# Reshaping a nanobody against a plasmid stabilization protein

The target is a plasmid stabilization protein from Bacteroidota, possibly a single domain of it. The site combines an exposed β-strand with the neighbouring helices. Every structure and outcome here comes from computation, and none has been measured.

Target sequence: MVNNHFKVIWARKATEQLKQAYLYIRKDSFQNAEKVRKEILEATEKLAVNPELNPPDKYKINNDNSFRAFELFRYRVSYKITNAEVIIVRIRHTSMSPKNY

Starting nanobody: DVQLVESGGGLVQPGGSLRLSCAASGFSISTKATGWFRQAPGKEREFIGAISGNGVTLYYAISERGRFTISRDNSKNTLYLQMNSLRPEDTAVYYCAAGRRSLGPLFLDEDYAYWGQGTLVTVSS

Predicted complex (target, then binder):
Amino acid sequence: MVNNHFKVIWARKATEQLKQAYLYIRKDSFQNAEKVRKEILEATEKLAVNPELNPPDKYKINNDNSFRAFELFRYRVSYKITNAEVIIVRIRHTSMSPKNY
Amino acid sequence: DVQLVESGGGLVQPGGSLRLSCAASGFSISTKATGWFRQAPGKEREFIGAISGNGVTLYYAISERGRFTISRDNSKNTLYLQMNSLRPEDTAVYYCAAGRRSLGPLFLDEDYAYWGQGTLVTVSS
């Protein structure tokens, strides 16, 4: 708690996208769905200490370096850095057509 | 054992504010993910948002983040939901819930093992 500099906020869209990814994976494997969800959540929690860990998101139009992304388990997770918050804004499977935002 | 007791519900005018409290006992609130749900009459229970056990991560599932804020006070072992700019459509029974783990699944009813009894919020003139 005292070592965290940022809160990690999951926006509504990202929360729904993670839910849909989890349910999709769970159709085939409960254990894999749990692993993917857990590791994505853990990866985003590390951003509270080091929000600039990942490079600017190339899919963000007119990005002022505040939008970042990483890929895990074939999911691309995009987030925005503010003064006090890291906002998880988008999760998309990497096999989907890329979409700018 | 584990118990969650909501309070702070009541009748409020449109545009008003309420702060709901969820007092936990039988566990430290810092060890489990905790969150808020609501259920309006005739509707399915709706996930509002949650906070991880270590307090680092907040989740908001609906667009009410701007009007609704989740917080907690570890020294009082209590979770809060601050609701502002209330509208008649916010009328519902509000529930707090806790998962089994600090960083667990947070957005499905089945992710939560423990539930409070609910507190009724009515927004009406």

Numbering is sequential along each chain and follows no antibody scheme. In the starting model, CDR2 and framework residue Y60 pair with the target strand around V8 and W10. CDR3 lies across the helices, forming salt bridges to target R26 and R37. Each variant is built on and compared with the best design so far, called the template.

## L103Y

L103 in CDR3 rests against target L41 and E42. With tyrosine, the ranking is essentially unchanged, and the template stays. The ring lies against target K38 instead, apparently trading one contact patch for another of similar value.

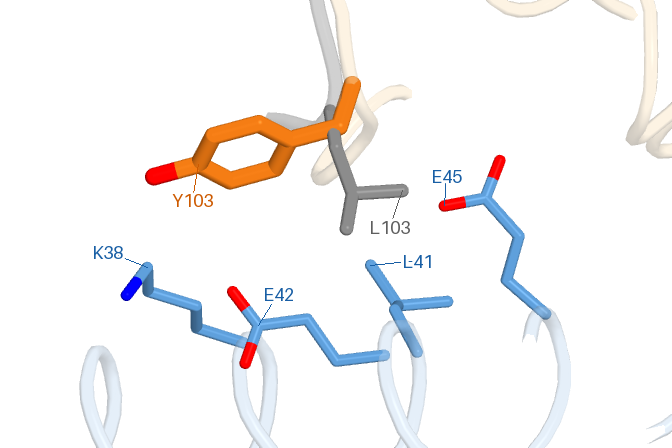
L103Y near target K38, L41 and E42, with the old side chain gray, the new one orange and target residues blue. Only one of the repeated predictions is pictured each time, with dashes for its possible hydrogen bonds; the text goes by what most predictions agree on, which may be fewer bonds.

## S52T/V56I

In CDR2, S52 grazes target E45, while V56 leans on it and pairs its backbone with target V8. The variant ranks better and becomes the template. T52 hydrogen-bonds to E45, I56 keeps the valine's contacts, and binder Y60 gains a backbone hydrogen bond to target T15. Slightly larger side chains may seat the loop more snugly, though neither change can be credited alone.

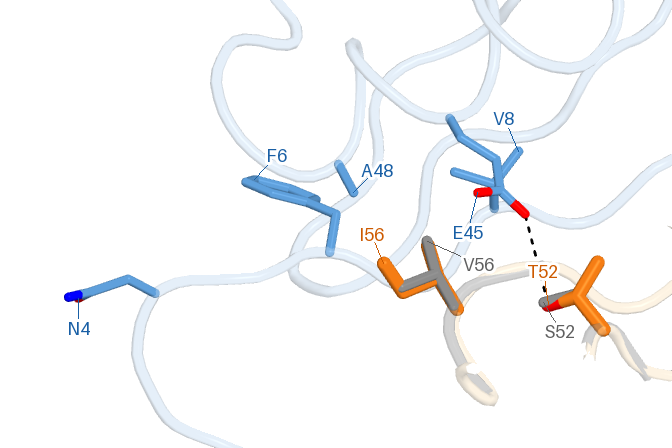
S52T/V56I beside target F6, V8, E45 and A48.

## I56G/L58T

Both positions pair with the target strand, I56 at V8 and L58 at V8 and W10, with the leucine also covering target I9. The predicted effect is strongly negative. The pose shifts, G56 has no lasting contact, T58 hardly reaches V8, and binder N54 and T57 lose their hydrogen bonds to target E45. Added flexibility and lost hydrophobic surface probably loosen the pairing.

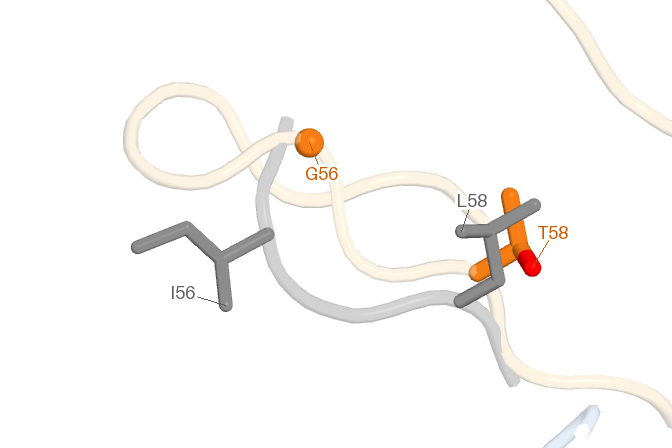
I56G/L58T, with the old binder laid onto the new pose and no target residue near enough to draw.

## L106I/L108E

In CDR3, L106 brushes target R37, and L108 sits on target K19 and Y22. This pair ranks far worse. I106 makes no stable contact, E108 retains only K19, and binder F107 also leaves Y22. A carboxylate is plausibly a poor replacement for leucine against that ring, but the two changes are not separated.

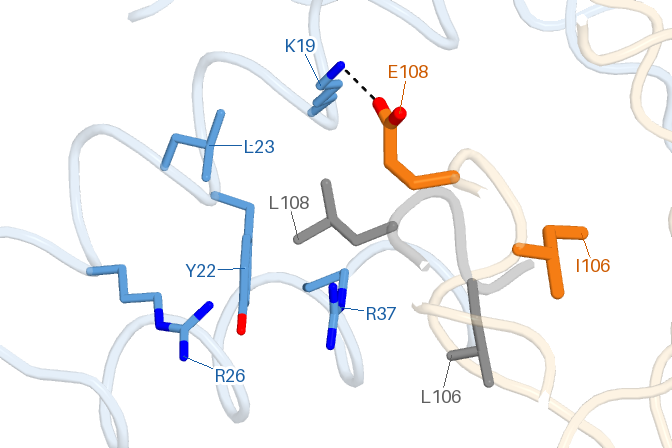
L106I/L108E near target K19, Y22 and R37.

## Y59V/L108W

Y59 lies against target W10 and L41, and L108 against target K19 and Y22. Changing both has a large negative predicted effect. W108 adds target R37 to its contacts, but V59 reaches only W10, and binder Y60 loses its backbone pairing with that residue. Either lost bulk at 59 or added bulk at 108 could be responsible.

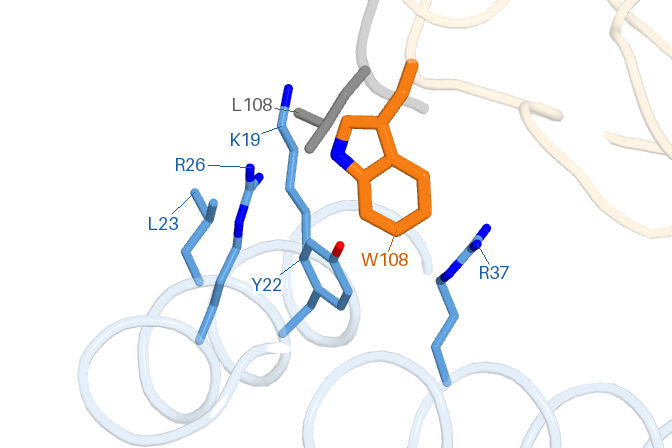
L108W beside target K19, Y22 and R37.

## N54H

N54 in CDR2 hydrogen-bonds to target E45. Histidine here ranks worse. It finds no steady partner, suggesting that the ring cannot place a donor where the amide does.

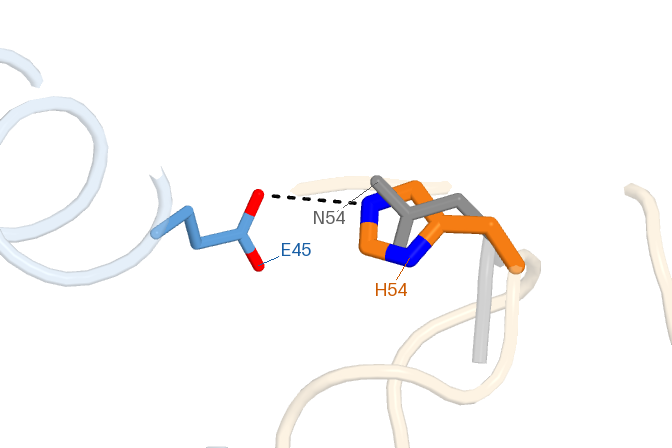
N54H beside target E45.

## L58Y

L58 pairs with target V8 and W10 and covers I9. The tyrosine variant ranks about level and is not carried forward. It preserves those contacts and adds target K7, so this position seems to tolerate a ring while the backbone pairing holds.

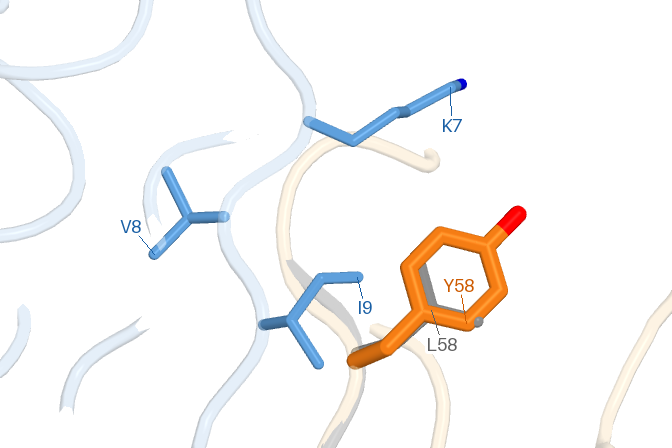
L58Y over target K7, V8 and I9.

## T52R/Y59N

T52 hydrogen-bonds to target E45, while Y59 touches target W10 and L41. The result ranks far worse. R52 forms a salt bridge with E45 and N59 hydrogen-bonds to W10, but binder G55 and I56 lose their backbone bonds to the target strand. The new polar contacts apparently cannot make up for disturbed pairing.

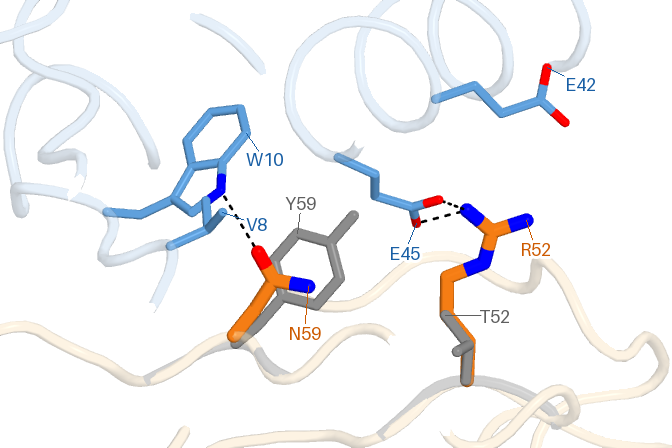
T52R/Y59N near target V8, W10 and E45, with the old binder laid onto the new pose.

## Y59R

Here Y59, the neighbour of target W10 and L41, changes alone. The predicted effect is large and negative. Arginine touches the same residues, so contacts alone do not explain it. This hydrophobic patch may prefer an aromatic ring to a flexible, charged chain, which also fits the valine and asparagine variants.

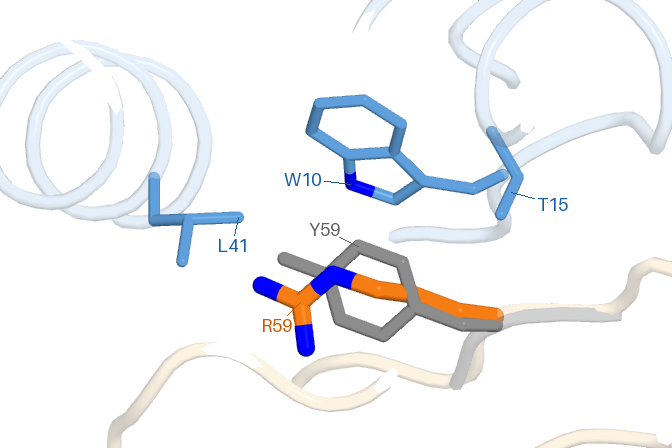
Y59R beside target W10, T15 and L41.

## S28T

S28 in CDR1 has no persistent contact with the target. Threonine makes no appreciable difference to the ranking and is not kept. It likewise stays off the interface, the likely reason.

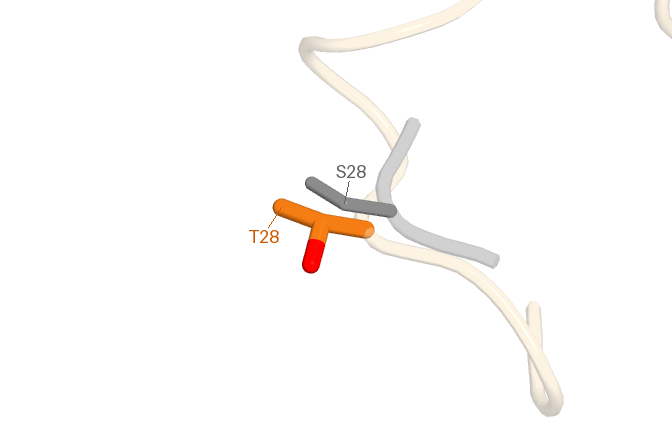
S28T, with no target residue near enough to draw.

## P105L

In the template, P105 in CDR3 only skims target L41. The predicted effect of leucine is positive, and this variant becomes the template. L105 nestles among target W10, L18 and L41 and makes a backbone hydrogen bond to target R37. Binder T52 and T57 now meet L41 in place of Y59. Leucine probably fills a hydrophobic recess, and removing the proline ring may also let the backbone adjust.

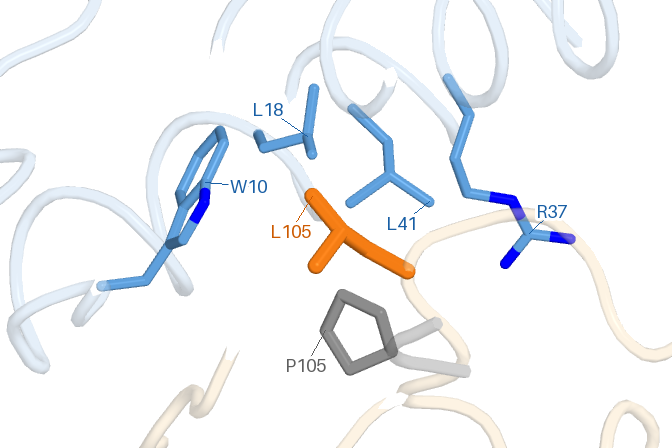
P105L among target W10, L18, R37 and L41.

## I56Q

I56 pairs with target V8, its side chain lying against V8 and E45. Glutamine ranks far worse. It keeps the pairing, hydrogen-bonds to the backbone of target F6 and touches target A48, but the isoleucine's packing goes, as does the bond from binder N54 to E45. A compact hydrophobic group seems to suit this spot better.

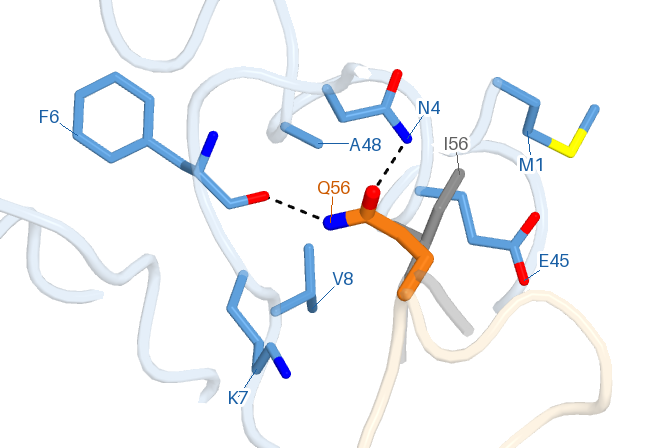
I56Q near target F6, V8, E45 and A48.

## L108Y

L108 now rests on target Y22. Tyrosine has a strongly negative predicted effect. It contacts target K19 instead, while binder T52 and T57 come away from target L41. The larger ring probably cannot fit where leucine does, and the disturbance appears to reach CDR2.

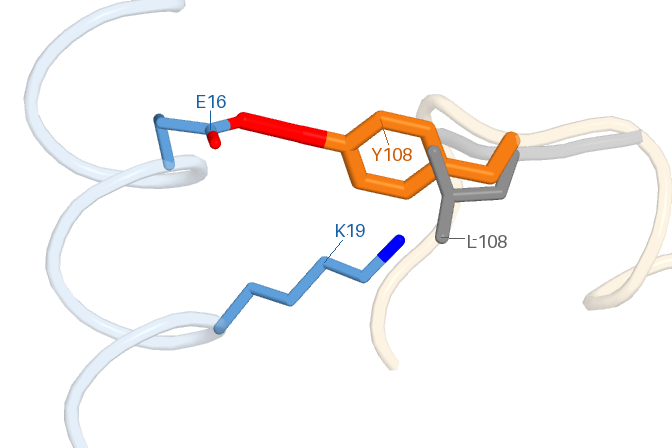
L108Y near target E16 and K19, with the old binder laid onto the new pose.

## F107R/E110D

F107 sits among target L18, K19, Y22 and R37, and E110 forms a salt bridge with target R26. Together the changes rank far worse. R107 pairs with target E34 but approaches the like-charged R37, and the shorter D110 loses the bridge. Lost aromatic packing, repulsion and reduced reach could all contribute.

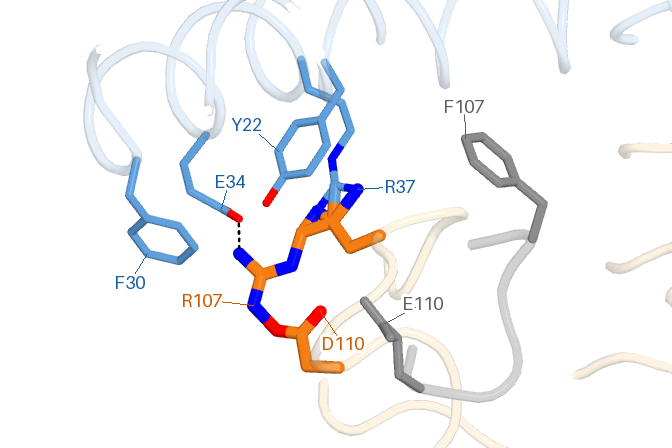
F107R/E110D near target Y22, E34 and R37, with the old binder laid onto the new pose.

## G104F

G104 makes only glancing contact with target R37, K38 and L41. The predicted effect of phenylalanine is negative. Its ring settles on K38 and L41, and binder Y59 regains L41 as T52 and T57 lose it. The bulk may compete with existing packing, or the loop may need glycine's flexibility.

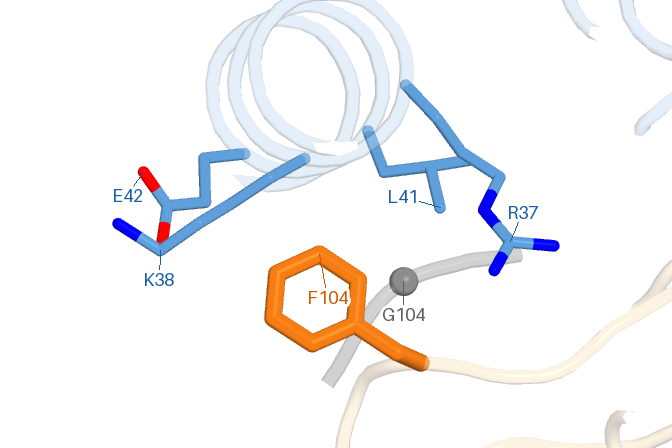
G104F beside target R37, K38 and L41.

## N54K

Lysine replaces N54, a hydrogen-bond partner of target E45. The variant ranks far worse. Despite its complementary charge, K54 forms no lasting contact, so geometry appears to matter more than charge here.

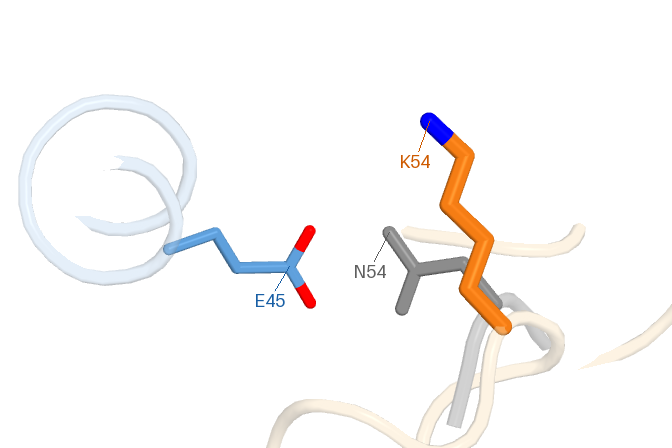
N54K beside target E45.

## T52I/L108F

T52 now touches target L41, and L108 target Y22. The predicted effect is sharply negative. The pose shifts, I52 moves to target E45, F108 moves to target K19, and binder G55 and I56 lose their strand hydrogen bonds. F108 behaves like the tyrosine tried there, suggesting a similar misfit, though I52 may contribute too.

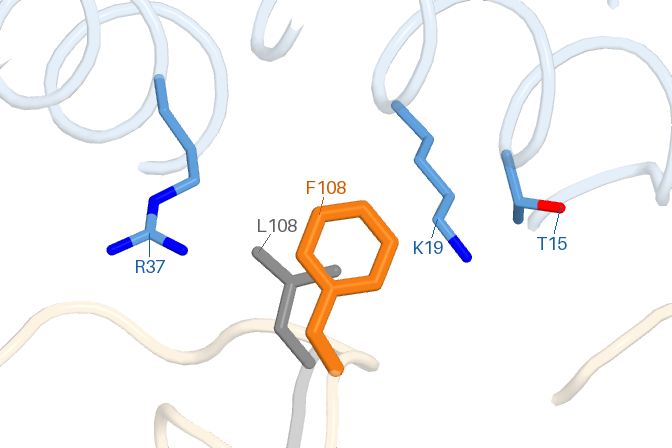
L108F near target T15, K19 and R37, with the old binder laid onto the new pose.

## L58I

L58 still pairs with target V8 and W10 and lies over I9. Isoleucine ranks better and joins the template. The contacts are unchanged and do not explain the gain. A side chain that is both hydrophobic and β-branched may favor the strand conformation while still covering I9.

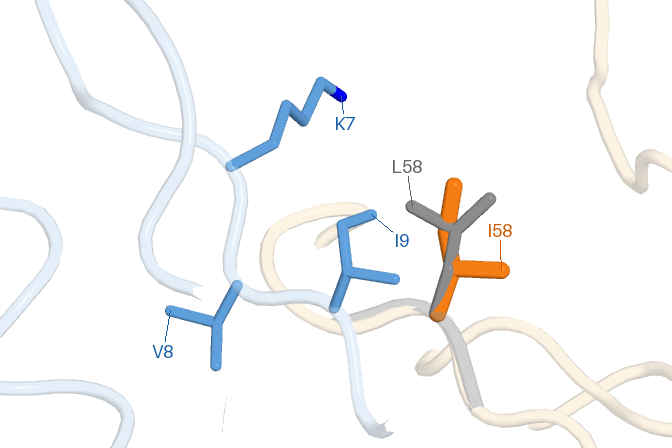
L58I over target K7, V8 and I9.

## N54W

N54, still bonded to target E45, becomes tryptophan. This ranks far worse. The indole lies against target E42, the pose shifts, and binder I56 loses its pairing with target V8. As with histidine and lysine, the missing E45 bond is a likely cause, perhaps compounded by bulk.

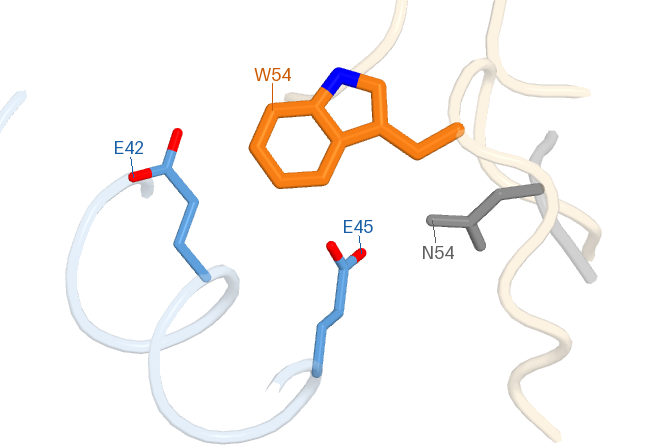
N54W beside target E42 and E45.

## The resulting design: S52T/V56I/L58I/P105L

The best design overall is: DVQLVESGGGLVQPGGSLRLSCAASGFSISTKATGWFRQAPGKEREFIGAITGNGITIYYAISERGRFTISRDNSKNTLYLQMNSLRPEDTAVYYCAAGRRSLGLLFLDEDYAYWGQGTLVTVSS

It ranks far better than the starting nanobody, and its interface is predicted with confidence.

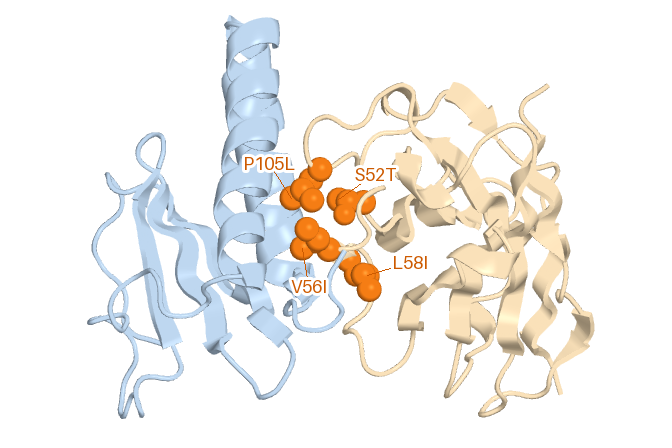
The final complex, with the target pale blue, the binder pale orange and side chains that differ from the start as orange spheres.

## What this target wants from a binder

The predictions favor a binder whose residues 55 to 60 stay paired with the target strand. Isoleucine suits binder positions 56 and 58, and tyrosine at 59 covers target W10. Target E45 is best met by the short, neutral donors N54 and T57, with T52 nearby, although T52 and I56 were only shown to help together.

On the helices, the models favor leucine at binder 105 against target W10, L18 and L41, and leucine at 108 against target Y22. They retain F107 alongside, glycine at 104, and salt bridges from binder R101, E110 and D111 to target E34, R26 and R37, respectively.

The predictions argue against larger residues at binder 54, glutamine at 56, arginine at 59, aromatic rings at 104 or 108, and new contacts that come at the expense of the strand pairing.